Mutating a minibinder against a CobE/GbiG C-terminal domain-containing protein

The target is a CobE/GbiG C-terminal domain-containing protein from Nostocales: MVWSNLWVGFGCQSGVSHHLITAAINQVFQENKLEQKIITGIATIDTKASEPGLVEFCRLLELPIKTFSAELLAHVAVPHPSQMIATKVGTASVAEAAAILAASANEKQQFGVKLLVPKQIFRLPGEPGVVTIAIAYSTDLKT

The starting minibinder, our first working design, is: QYSVIELIQIALKVLLKFGNDFGDDLFEFEVRVDEFEEEGDYSEEALEKMFEKFLSKASDEFKEKYEEALNQ

Predicted structure:
Amino acid sequence: MVWSNLWVGFGCQSGVSHHLITAAINQVFQENKLEQKIITGIATIDTKASEPGLVEFCRLLELPIKTFSAELLAHVAVPHPSQMIATKVGTASVAEAAAILAASANEKQQFGVKLLVPKQIFRLPGEPGVVTIAIAYSTDLKT
Amino acid sequence: QYSVIELIQIALKVLLKFGNDFGDDLFEFEVRVDEFEEEGDYSEEALEKMFEKFLSKASDEFKEKYEEALNQ
């Protein structure tokens, strides 16, 4: 399969280390039999664009960071959270919404975008903090 | 007046509308809900406890907007 426009959606607590971010992405890609070289970029909420660990990760892999406001992310249709509270409350998943929106041709539309890996919550023993990772892609090549 | 679910729905609307003003509050809310779902106690008491825990650590900026929304 030829991957086109594959974006890693990212959420985190403030101050997560570069090590935790690297471990999370390594594990998610290994578990899904994906290679990191196919990443087009990292997508996240705009308040996380300057997280030092994320900036370091993206600098080392030469990846762009694309950001979105919380309000834009709230309007993204995220395929069925199976969680009872998320269904009733309508919780936003920053990682999933950011990945879908970054992979879209239009920030308010998500035609031709697939959520390849739904949100994964990642912690490391002995390392403070939590990251969330999701992966979306588009097979729509510009016509 | 509001059920626990409704109180949480209002909080999420505030977080999404003004989230850029509230630091980590949106992400912390997402994590608290995910932990609640993982623990598997879906009682209303457990839900109230989770939400109270979120509120106790939420920013003053969030709490101000949240109280305004509750009065609408």
């Amino acid at each position: 399969m030829v991957w086109s426009n594959l974006w890693v959606g990212f959420g985190c607590q403030s101050g997560v280390s570069h090590h935790l971010i690297t471990a999370a992405i390594n594990q998610v890609f290994q578990e899904n039999k994906l290679e990191q070289k196919i990443i087009t970029g990292i997508a996240t909420i705009d308040t996380k664009a300057s997280e030092p660990g994320l900036v370091e990760f993206c600098r080392l892999l030469e990846l762009p960071i694309k950001t979105f406001s919380a309000e834009l992310l709230a309007h993204v249709a995220v395929p069925h959270p199976s969680q009872m509270i998320a269904t009733k409350v309508g919780t936003a998943s920053v990682a999933e919404a950011a990945a879908i929106l970054a992979a879209s041709a239009n920030e308010k539309q998500q035609f031709g975008v697939k959520l390849l890996v739904p949100k994964q919550i990642f912690r490391l023993p002995g390392e403070p903090g939590v990251v969330t990772i999701a992966i979306a892609y588009s097979t729509d090549l510009k016509t | 007046q509001y059920s626990v679910i409704e109180l949480i729905q209002i909080a999420l609307k505030v977080l999404l509308k003004f989230g850029n003003d509230f630091g980590d509050d949106l992400f912390e809310f997402e994590v608290r809900v995910d932990e609640f779902e993982e623990e598997g106690d879906y009682s209303e008491e457990a839900l109230e406890k989770m939400f109270e825990k979120f509120l106790s650590k939420a920013s003053d900026e969030f709490k101000e907007k949240y109280e305004e929304a509750l009065n609408q």

No binder here has been made or tested; all structures and binding effects are predictions.

Trial 1. Problem: Binder Q9, in helix 1, hydrogen-bonds to the backbone of target K88 and touches V89. Judge Q9V: does predicted binding drop? Solution: Yes, steeply, and the mutation is discarded. No reliable bound structure emerges. Valine's side chain cannot hydrogen-bond and suits helices poorly; either could matter.

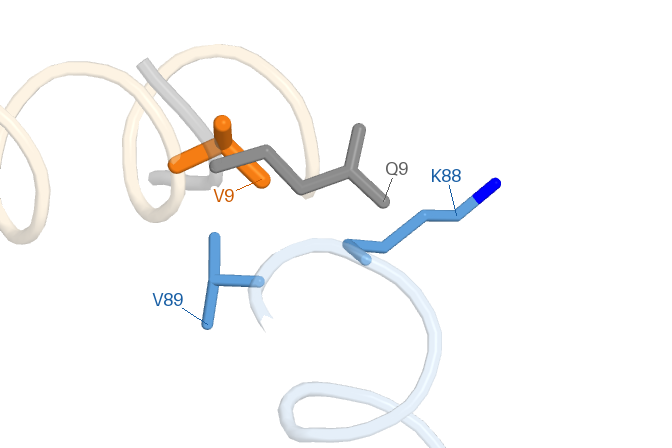
Q9V beside target K88 and V89, with the old side chain gray, the new one orange and target residues blue. In every panel, a dashed line is a polar contact in that particular model; only those that persist from model to model count as bonds in the text.

Trial 2. Problem: The binder's loop residue G19 grazes target A70. In helix 2, F27 rests against target G11, C12, Q13, V130 and T132, while D34 salt-bridges target K119 and touches I121. True or false: G19W, F27W and D34Q together weaken predicted binding. Solution: True, so none is kept. The binder's placement becomes uncertain. Crowding or the lost charge may contribute, but the mutations cannot be separated.

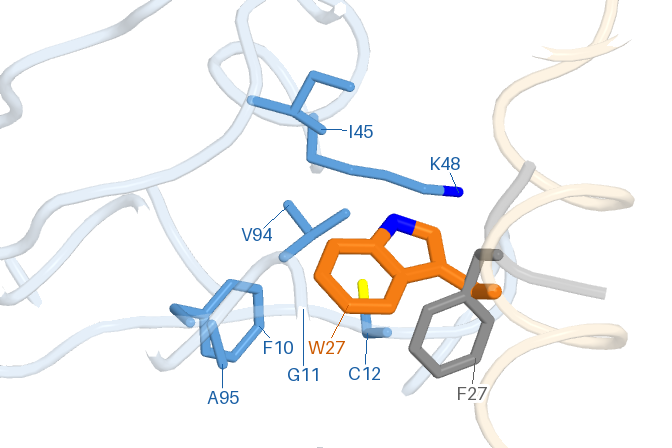
F27W with target G11, C12, I45, K48 and V94.

Trial 3. Problem: Return to binder Q9 and its bond to the target's K88 backbone. True or false: Q9Y would outperform the working design. Solution: False, it is predicted to underperform, and Q9 stays. No convincing complex forms. With both valine and tyrosine losing ground, glutamine's slender, flexible amide probably suits this spot.

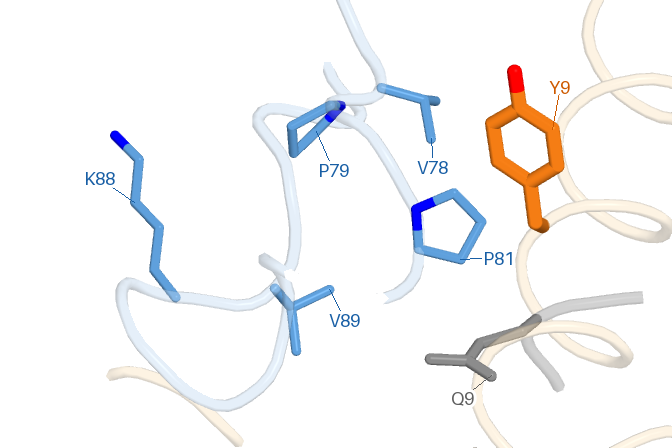
Q9Y with target P81, K88 and V89.

Trial 4. Problem: Binder E37, in helix 2, lies against target Q83, M84 and I85, hydrogen-bonding to the backbone of the latter two. Would dropping E37R mean missing a better binder? Solution: No, predicted binding is about the same, so E37 stays. Arginine touches target P81 instead, while binder I5 and L47 reach target I85 and V89, respectively. This repacking may offset the lost bonds.

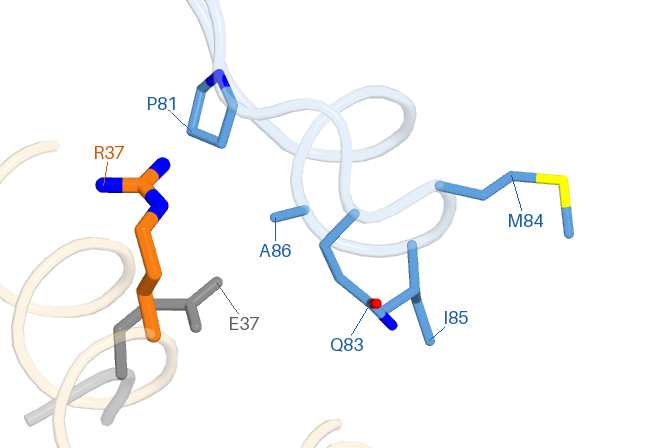
E37R with target P81, Q83, M84 and I85.

Trial 5. Problem: Binder F27 covers the target patch around C12 and V130; binder E30 touches target S93 and salt-bridges K119. Judge F27I with E30H: does predicted binding drop? Solution: Yes, and both are set aside. The modelled complex is unreliable. Losing the aromatic ring, the negative charge or both could be responsible.

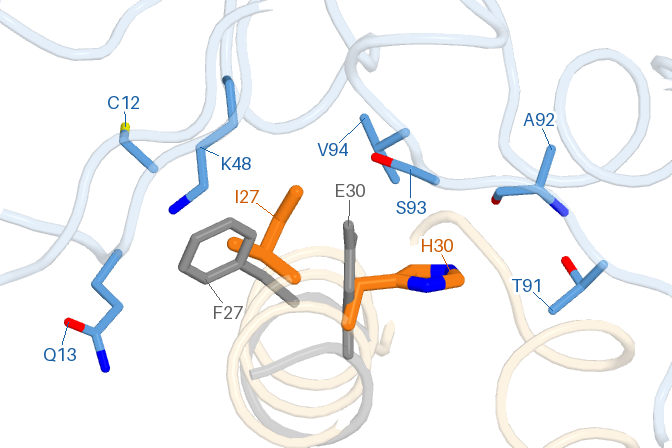
F27I and E30H with target C12, Q13, S93 and V94.

Trial 6. Problem: Binder Q9 bonds to target K88, binder G19 skims target A70, and binder F27 covers the target's V130 patch. True or false: combining Q9Y, G19Q and F27M makes a weaker binder. Solution: True, by prediction, and none is retained. There is no dependable structure to inspect. Q9Y hurts on its own, so the other two need not be at fault.

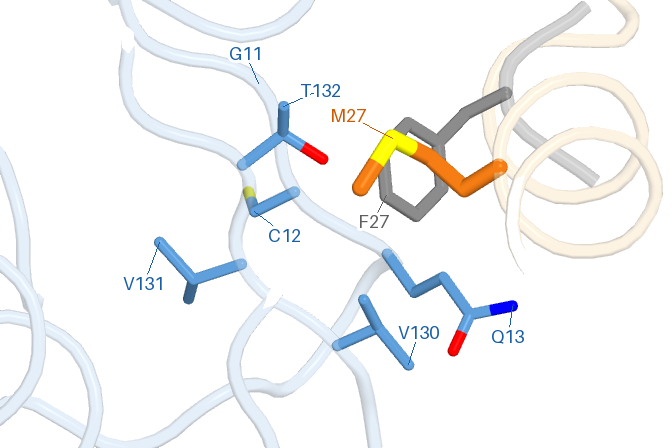
F27M with target G11, C12, Q13, V130 and T132.

Trial 7. Problem: Binder L15, in helix 1, has no lasting target contact. True or false: L15K would outperform the working design. Solution: False, predicted binding weakens, so L15 stays. The binder's position becomes uncertain, and contacts offer no explanation. Perhaps leucine supports the binder's own fold.

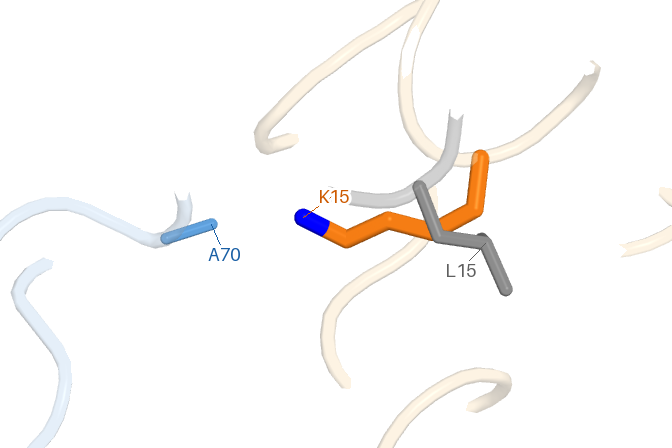
L15K with target A70.

Trial 8. Problem: Binder L12, in helix 1, leans on target V89, G90 and T91. Would skipping L12N mean missing a better binder? Solution: Yes, predicted binding improves, and L12N enters the working design. Asparagine still touches target V89 and hydrogen-bonds to the backbone of V89 and G90. Where a target helix gives way to a loop, free backbone groups plausibly favor an amide partner.

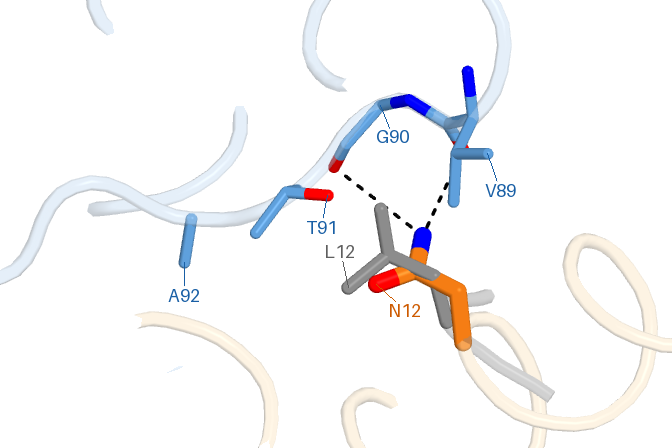
L12N with target V89, G90 and T91.

Trial 9. Problem: Binder N12 now bonds to that backbone, binder L16 touches target A74, and binder V31 brushes target R123 and V130. Judge N12L, L16V and V31W together: does predicted binding drop? Solution: Yes, so the working design stands. V16 meets target E71 and A74, and W31 meets target V130, but L12 touches target V89 and T91 without hydrogen bonds. Undoing the previous gain is a likely contributor.

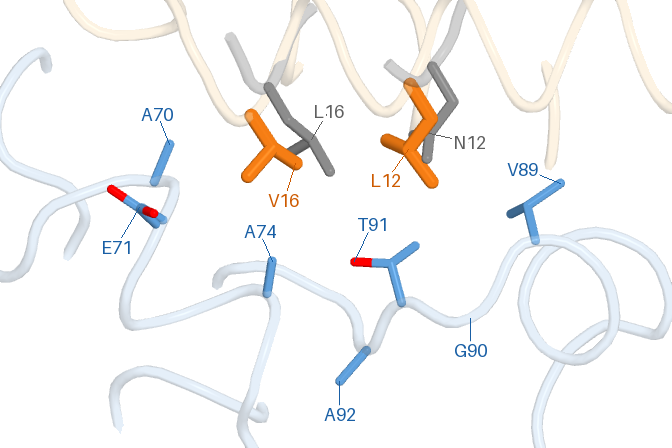
N12L and L16V with target E71, A74, V89 and T91.

Trial 10. Problem: The binder's loop residue N20 now only grazes target D46 and T47. True or false: N20K makes a weaker binder. Solution: False, predicted binding strengthens, and the mutation is kept. Lysine forms a salt bridge with target D46, so its reach and positive charge probably explain the gain.

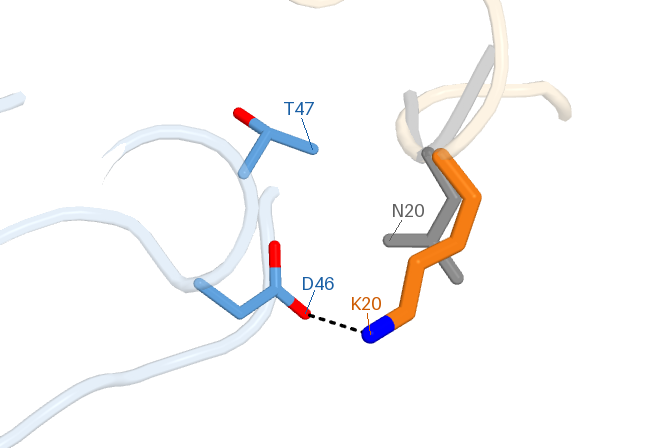
N20K with target D46 and T47.

Trial 11. Problem: Binder N12 bonds to target V89 and G90; D24, in binder helix 2, hydrogen-bonds to target S14 and salt-bridges K48. True or false: N12L with D24E would outperform the working design. Solution: False, it is predicted to fall far behind, and neither is kept. E24 preserves aspartate's contacts, while L12 forfeits the backbone bonds and binder F29 loses target V89 and T91. The reversal at position 12 probably hurts, though the longer glutamate may also add strain.

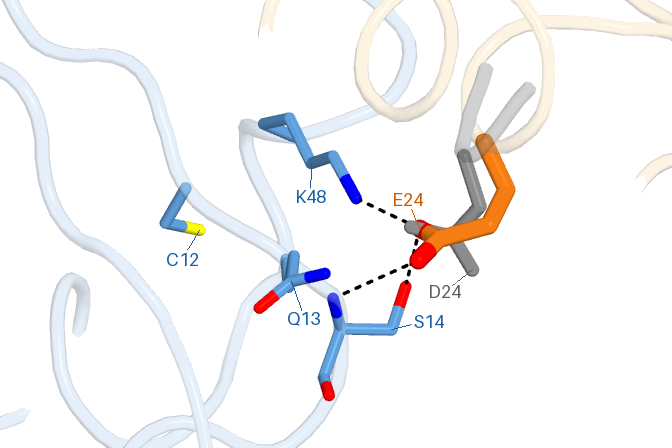
D24E with target S14 and K48.

Trial 12. Problem: In binder helix 2, G23 skims target T47 and K48, and D34 pairs with target K119. E52, in binder helix 3, makes no consistent target contact. Would passing over G23S, D34S and E52N together cost us a better binder? Solution: Yes, predicted binding improves, and all three carry forward. S23 rests against target T47, S34 replaces the salt bridge to K119 with a hydrogen bond, and N52 still lacks a target partner. Serine may fill space that glycine leaves empty, but no mutation earns individual credit.

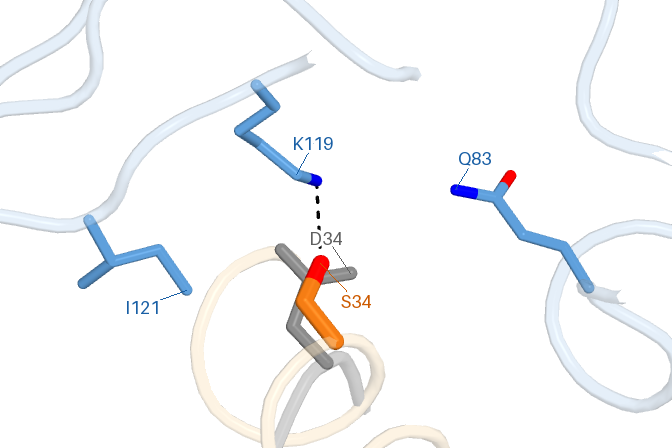
D34S with target Q83, K119 and I121.

Trial 13. Problem: Binder F29, in helix 2, presses against target V89 and T91. Judge F29L: does predicted binding drop? Solution: No, it holds steady, leaving the working design unchanged. Leucine keeps only T91. Binder N12 loses target V89 and binder K20 loses its salt bridge, but binder I5 and V33 gain target V89 and I85, respectively. These shifts may cancel out.

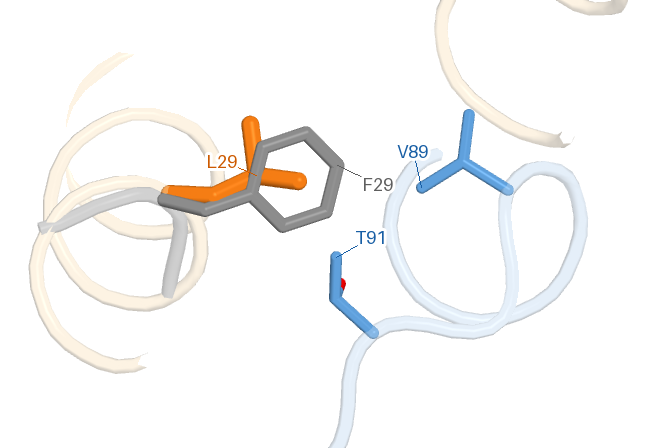
F29L with target V89 and T91.

Trial 14. Problem: Binder G19 now brushes target T47, while binder F29 still meets target V89 and T91. True or false: G19S with F29L makes a weaker binder. Solution: False, predicted binding strengthens, and both are adopted. L29 again keeps T91, and S19 only grazes target T47 and A70. Since F29L alone ties, G19S seems to help, by itself or together with leucine. The contacts do not show why; serine might steady the loop.

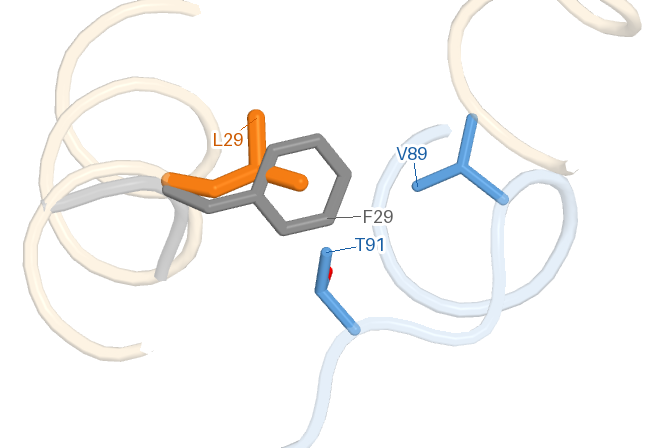
F29L beside target V89 and T91.

Trial 15. Problem: Binder S19 skims target T47 and A70, binder S34 bonds to target K119, and binder E37 bonds to the backbone of target M84, I85 and A86. True or false: S19W, S34K and E37A together would outperform the working design. Solution: False, predicted binding is far worse, and all are rejected. No trustworthy arrangement emerges. Loop crowding, repulsion from K119 and lost backbone bonds are all possible, although the earlier tie with E37R argues against blaming those bonds alone.

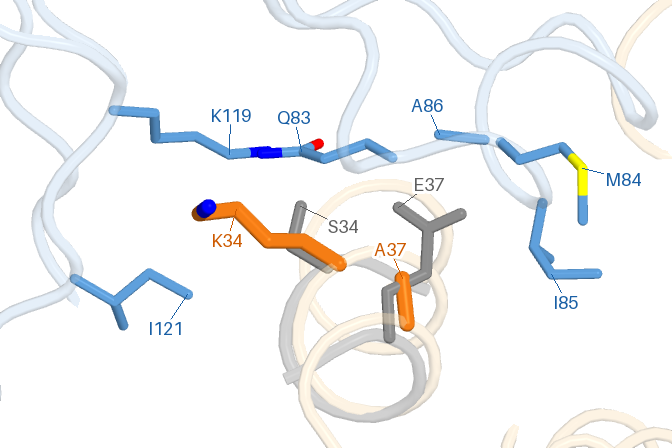
E37A and S34K with target M84, I85, A86 and K119.

Trial 16. Problem: Binder V33, in helix 2, sits against target I85 and A86. Would leaving out V33I mean missing a better binder? Solution: No, predicted binding barely shifts, so V33 stays. Isoleucine keeps both contacts and adds target T91, suggesting room for an extra carbon but little reward.

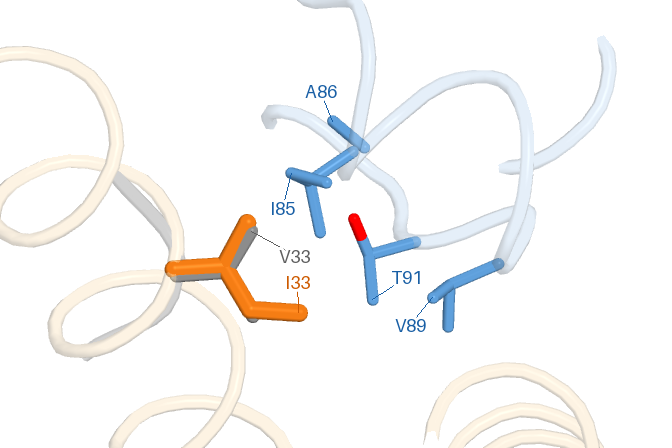
V33I with target I85, A86 and T91.

The best design comes from trial 14 and is predicted to bind far better than the start. It carries L12N, G19S, N20K, G23S, F29L, D34S and E52N: QYSVIELIQIANKVLLKFSKDFSDDLFELEVRVSEFEEEGDYSEEALEKMFNKFLSKASDEFKEKYEEALNQ

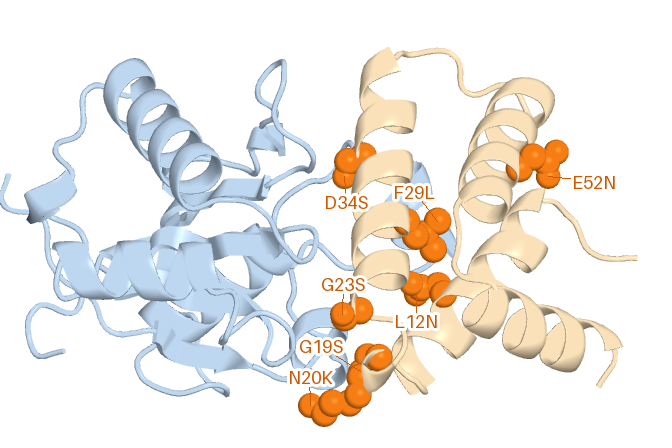
The final complex, with the target pale blue, the binder pale orange and side chains that differ from the start as orange spheres.

What does this target want from a binder? The predictions favor amides at binder positions 9 and 12, bonding to the target backbone at K88 and G90, and a positive side chain at 20, facing target D46. Single mutations support each choice.

The modelled interface also uses acidic binder residues: D24, E30 and E35 pair with target K48, K119 and R123, respectively, while the more replaceable E37 bonds to backbone. Nonpolar contact comes from binder F27 on the target's V130 patch, I5 and I8 on target V89, L16 on target A70 and A74, and V33 and F36 on target I85. Small polar serines at binder positions 19, 23 and 34 are favored, though only tried in combinations.

The predictions discourage valine or tyrosine at binder position 9, leucine at 12 and lysine at 15. Less certainly, because the evidence comes from combined mutations, they also discourage large side chains at 19 and replacing F27.